Biochemist: The target is an archaeal pyridoxamine 5'-phosphate oxidase N-terminal domain-containing protein: MKIVHASPGFGSKLTEEQAIDFLSNSKLNLLLGTIDDKGEPNVHPVWYLYDNGKLYVETSKTAKKAANIKIRNSIYFCIDDEKMPYKGVRGKGIAKISDDVNANIPIAEKIMIKYTGNLENEVAKFLMDGVKKGLSVILEITPKYLATWDHSTGFTEP

The starting design is a 64-residue minibinder: MLSDDDYAEMLEDLLPEIDQLLEDEGNISEKEEMFAEFTEEIMGSDMSAEEKLRALQAAAKNVF

Here is the predicted structure of the unmutated complex.
Amino acid sequence: MKIVHASPGFGSKLTEEQAIDFLSNSKLNLLLGTIDDKGEPNVHPVWYLYDNGKLYVETSKTAKKAANIKIRNSIYFCIDDEKMPYKGVRGKGIAKISDDVNANIPIAEKIMIKYTGNLENEVAKFLMDGVKKGLSVILEITPKYLATWDHSTGFTEP
Amino acid sequence: MLSDDDYAEMLEDLLPEIDQLLEDEGNISEKEEMFAEFTEEIMGSDMSAEEKLRALQAAAKNVF
């Protein structure tokens, strides 16, 4: 995975191990950038799963973000920890859409467990019912690179 | 930190917006019909105002 410094001159970039750890453990929203049918940017806060170099997002098959990706599969992602010291990951990617219910169920379950703690709560039940009924899709995002920042080192005193 | 009254006010403001989205979409999808039913069940539950707000916001961002 290509990792670059998002803010050269201040702080540091994440190492590959630190980037994987951040992406795997963050319960922050992923801010998903898409391009609509007028060629204009849209930004969607979503839940995500990072696994084996890819980002996965579950959403309604009729949601605006899914419609946009069907037209143009180029996306942008950003996961930004606003608590000081600031850190995060952003970059360009390519999205594929999966409507394969059987393949999508285990991915969606992992996302619900990550963000809600279990599959027994009302939010997870609602979302999983939609997945099992074929009303949702999985967006499989392949990052082109990771632009990273970690501002904890920018304020260190001797 | 927001109070329970703050969350209750946010929830009270959210419900008309949900109603507007469901009316303004033209043909309502099956997922939007499920969301309408989910909204009624959440609002009728004994969850706190904060829990209700977070549940409806999480579901809405998935649906719309």

Where do they meet?

Structural biologist: All the structures and outcomes here are computed predictions, and none has been measured. Binder helices 2 and 3 form the interface, with M34, F35, F38, A59 and V63 gathered around the target's helical F126. Binder N62 hydrogen-bonds to a target strand running from E58 to S60. The starting design is our reference, and a mutation carries forward only if predicted binding is stronger.

Biochemist: Binder F35, in helix 2, rests against target F126. What does F35Y do?

Structural biologist: Predicted binding is weaker. The candidate has no reliable placement on the target, so I can only infer that the added hydroxyl suits this nonpolar contact poorly.

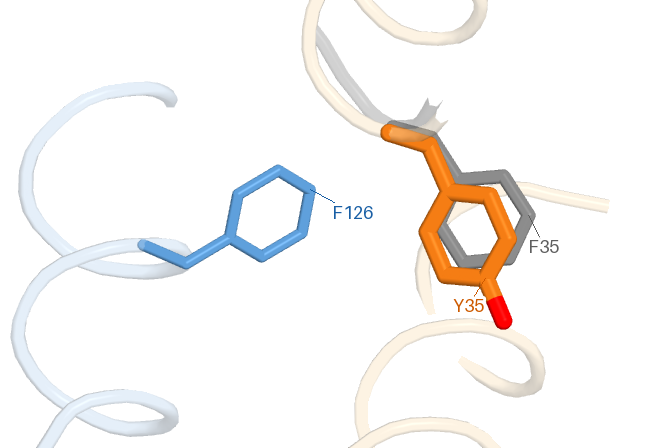
Binder F35Y beside target F126, with the old side chain gray, the new one orange and the target blue. In every panel, a dashed line is a polar contact in that particular model; a bond that most other predictions lack is treated as absent in the text.

Biochemist: Binder V63 meets the same ring from helix 3. What about V63D?

Structural biologist: That makes predicted binding much weaker, and the pose is uncertain. Putting a carboxylate against an aromatic ring probably costs it its water with nothing in return.

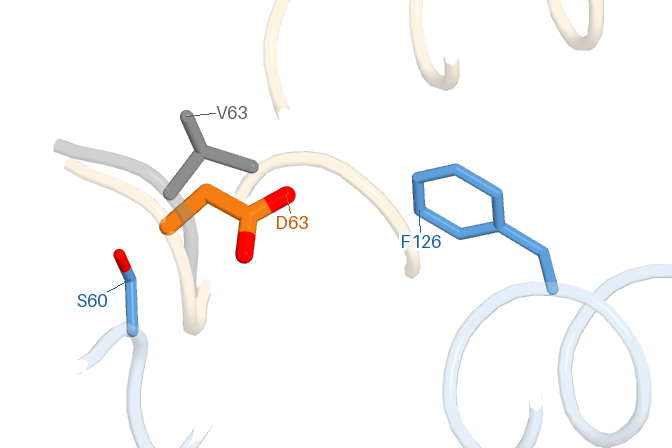
Binder V63D with target S60 and F126.

Biochemist: Binder A55, also in helix 3, just grazes target V123. How does A55M fare?

Structural biologist: It gives weaker predicted binding, with no trustworthy pose to inspect. Methionine matches valine's hydrophobic character, but may be too long for the space.

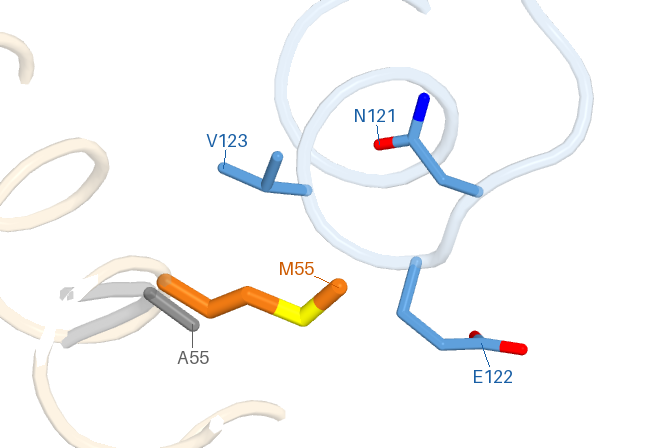
Binder A55M near target N121, E122 and V123.

Biochemist: Binder N62 hydrogen-bonds to target E58's side chain and backbone, uses its own backbone to bond to target T59 and S60, and touches target L127. And N62V?

Structural biologist: Predicted binding is far weaker, and the binder cannot be placed with confidence. Valine has no side-chain amide, so losing the bonds to target E58 is a likely cause.

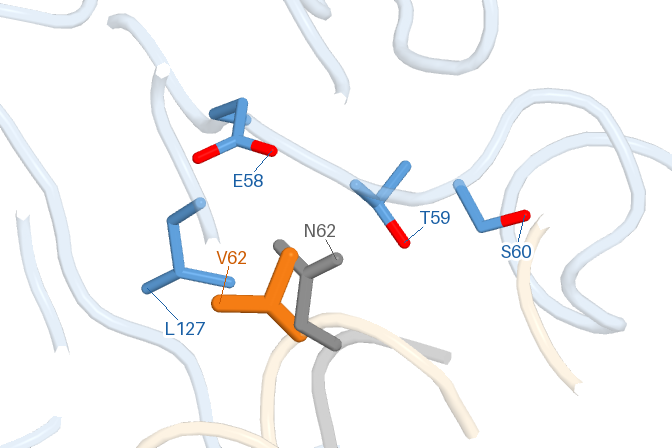
Binder N62V with target E58, T59, S60 and L127.

Biochemist: In helix 2, binder I42 only brushes target E122. What happens with I42Y?

Structural biologist: The result is much weaker predicted binding, without a dependable pose. So marginal a contact doesn't explain it, though tyrosine might disturb the binder's own packing.

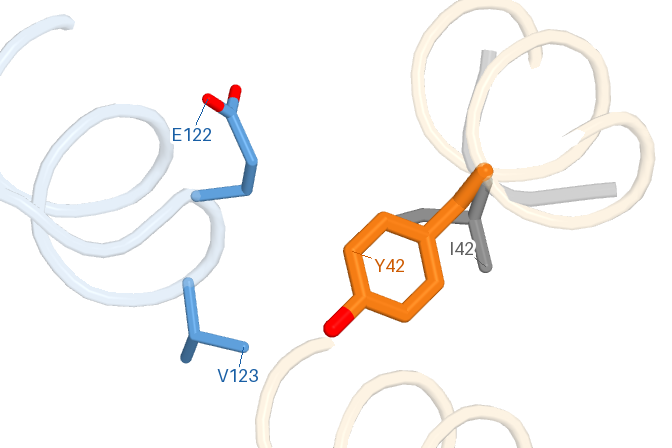
Binder I42Y near target E122 and V123.

Biochemist: Binder K31, in helix 2, lies along target F126, G130 and L135 and hydrogen-bonds to target S136. What comes of K31H?

Structural biologist: Predicted binding is stronger, and this candidate becomes the reference. Histidine sits against target S60 and L135, hydrogen-bonding to the serine and to the leucine's backbone. A compact, flat ring may fit between them better than a flexible lysine.

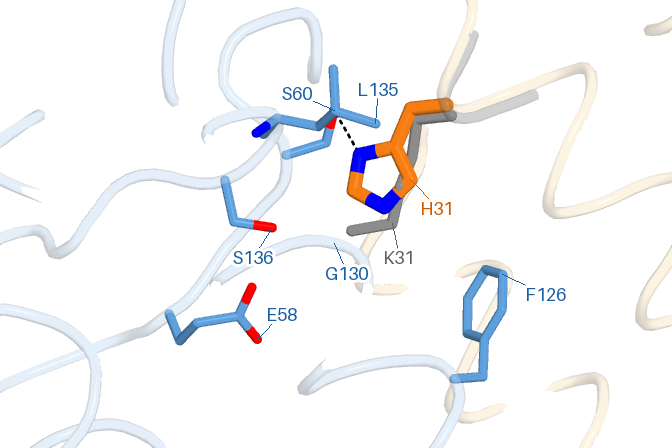
Binder K31H among target S60, F126, G130, L135 and S136.

Biochemist: Binder S29, in a loop, is at the edge of contact with target T62. Does S29D matter?

Structural biologist: Predicted binding is essentially unchanged, so serine stays. Aspartate does hydrogen-bond to target T62, but that may merely replace bonds to water.

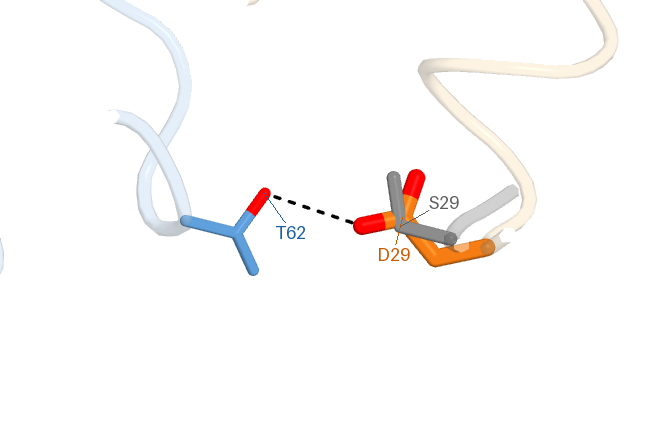
Binder S29D beside target T62.

Biochemist: Binder H31 now has both packing and hydrogen bonds with target S60 and L135. How does H31L compare?

Structural biologist: With leucine, predicted binding is weaker. It touches both residues but loses the hydrogen bonds, while binder K61 picks up one to target N29 that the reference lacks. Either histidine's polarity or its ring shape could be what is missing.

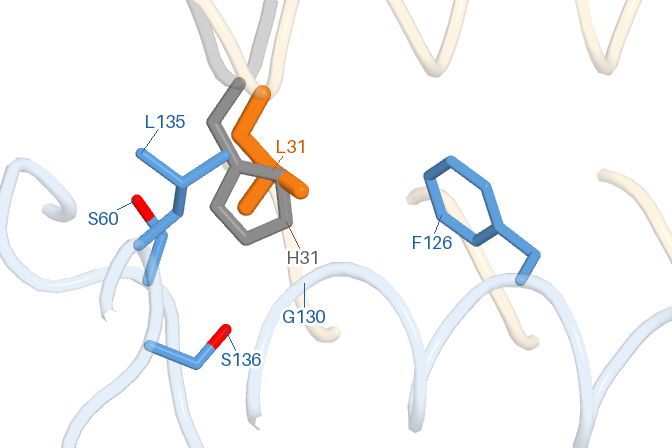
Binder H31L with target S60, F126 and L135.

Biochemist: And H31Y, replacing the same histidine against target S60 and L135?

Structural biologist: Predicted binding is weaker here too. Tyrosine contacts target S60, F126, G130 and L135 and hydrogen-bonds to target S136. Binder K61 gains the bond to target N29 but loses a backbone bond to target K65, and binder N62 loses its bonds to target T59 and the E58 backbone. The longer side chain may shift how the binder sits.

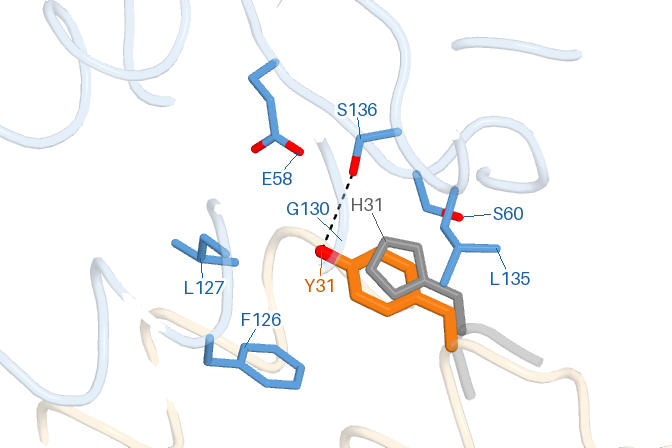
Binder H31Y among target S60, F126, G130, L135 and S136.

Biochemist: What about H31F, in place of that histidine bonded to target S60 and L135?

Structural biologist: Predicted binding holds about level, and the reference keeps histidine. Phenylalanine packs where tyrosine does, without hydrogen bonds, while binder K61 bonds to target N29 and touches target W47. Extra packing may offset the lost bonds. That suggests a ring suits this position, provided it lacks tyrosine's projecting hydroxyl.

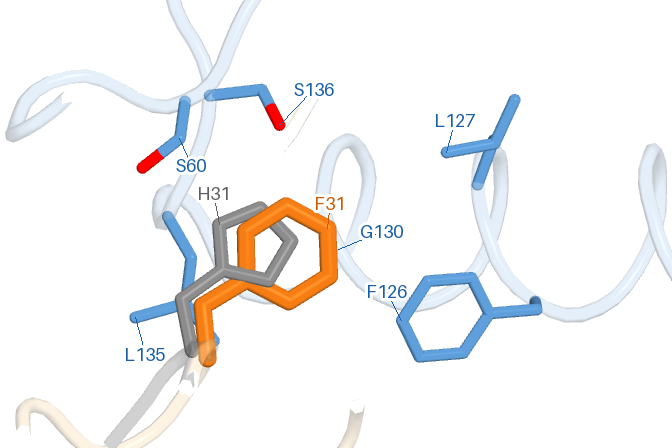
Binder H31F among target S60, F126, G130 and L135.

Biochemist: Binder A58, in helix 3, lies against target W47. What does A58W give?

Structural biologist: Far weaker predicted binding, and no convincing pose. Alanine probably lets the helix approach target W47 closely, leaving no room for a second indole.

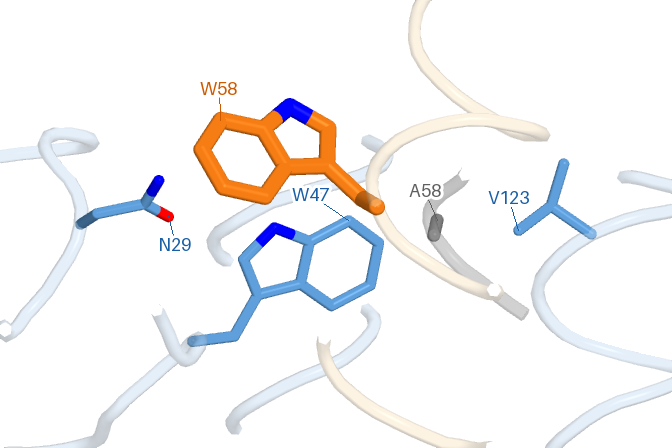
Binder A58W with target N29, W47 and V123.

Biochemist: Binder E30, in helix 2, leans on target L135. How about E30H?

Structural biologist: There is no appreciable change in predicted binding, so glutamate remains. Histidine keeps that contact, although binder M34 loses touch with target F126. The position seems not to depend on a negative charge.

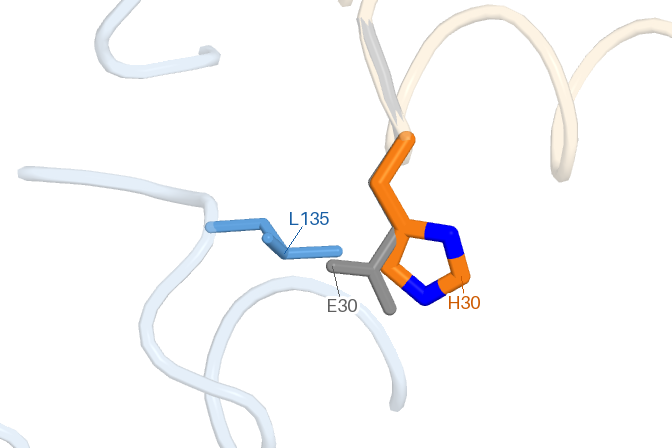
Binder E30H beside target L135.

Biochemist: In the reference, binder K61 in helix 3 touches target P45, and its backbone bonds to target K65. What is the effect of K61M?

Structural biologist: It yields stronger predicted binding, so the reference now carries K31H and K61M. Methionine keeps both interactions and also reaches target V46. An uncharged, flexible side chain probably suits this nonpolar stretch of strand better than lysine.

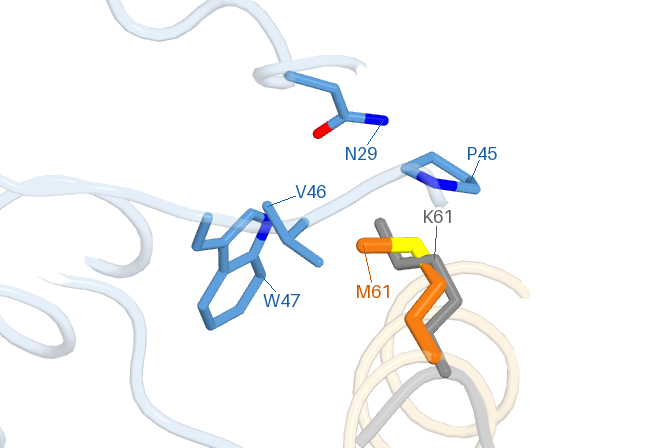
Binder K61M with target N29, P45, V46 and W47.

Biochemist: With that methionine present, binder H31 still bonds to target S60 and L135. What does H31Y do here?

Structural biologist: Predicted binding comes out much weaker. Tyrosine adds contacts with target F126 and G130 but makes no hydrogen bond. Binder M61 reaches target W47, while binder F64 loses a backbone-to-backbone bond with target K64. Accommodating tyrosine again seems to cost something elsewhere.

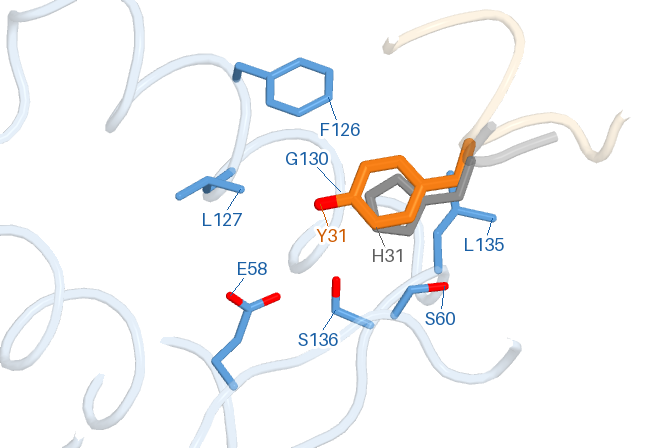
Binder H31Y with target S60, F126, G130 and L135.

Biochemist: Binder A60, in helix 3, has no persistent contact with the target. And A60K?

Structural biologist: Predicted binding is stronger, and A60K joins the reference. Lysine has no lasting target contact either, so the contacts don't explain the gain. A positive charge might help stabilize this very acidic binder, but that is speculation.

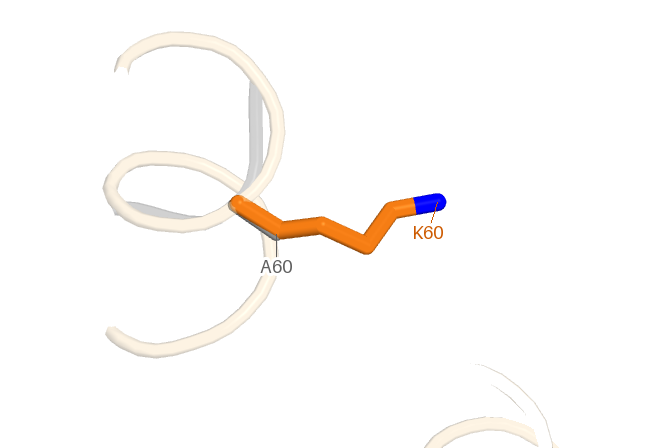
Binder A60K, with no target residue near enough to draw.

Biochemist: In this reference, binder H31 retains its bonds to target S60 and L135. How does H31Y fare now?

Structural biologist: Predicted binding is weaker, so histidine stays. Tyrosine lies against target S60, F126, G130 and L135 without histidine's hydrogen bonds, and binder M61 gains contact with target W47. Since phenylalanine is tolerated in an earlier reference, the hydroxyl remains the likely difficulty.

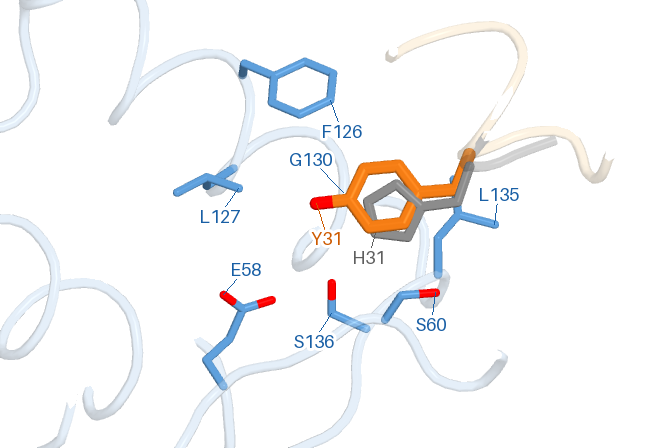
Binder H31Y near target S60, F126, G130 and L135.

Biochemist: Which candidate is best overall?

Structural biologist: The one combining K31H, A60K and K61M, whose predicted binding is much stronger than the starting design's and whose interface is modelled with confidence. Its sequence is: MLSDDDYAEMLEDLLPEIDQLLEDEGNISEHEEMFAEFTEEIMGSDMSAEEKLRALQAAKMNVF

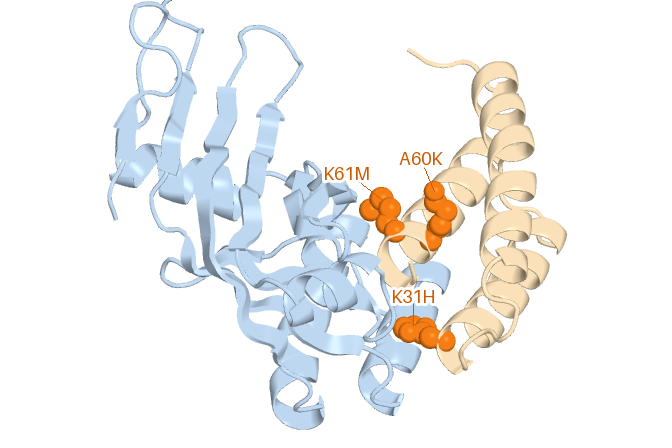
The whole final complex, with the target pale blue, the binder pale orange and the side chains changed by K31H, A60K and K61M as orange spheres.

Biochemist: So what does this target want from a binder?

Structural biologist: The predictions favor a nonpolar cluster around target F126, supplied by binder M34, F35, F38, A59 and V63, next to an asparagine at binder position 62 that hydrogen-bonds to the target strand. At binder position 31 they favor a compact ring between target S60 and L135, with histidine and phenylalanine about equal where compared. They also favor methionine at binder position 61 against target P45 and V46, small side chains at binder positions 55 and 58, and, for unclear reasons, lysine at 60.

In the binder, they argue against tyrosine at 31, 35 or 42, leucine at 31, valine at 62, aspartate at 63, and bulk at 55 or 58. An extra contact or hydrogen bond alone does not ensure stronger predicted binding, so each side chain has to be judged by its fit with the whole interface.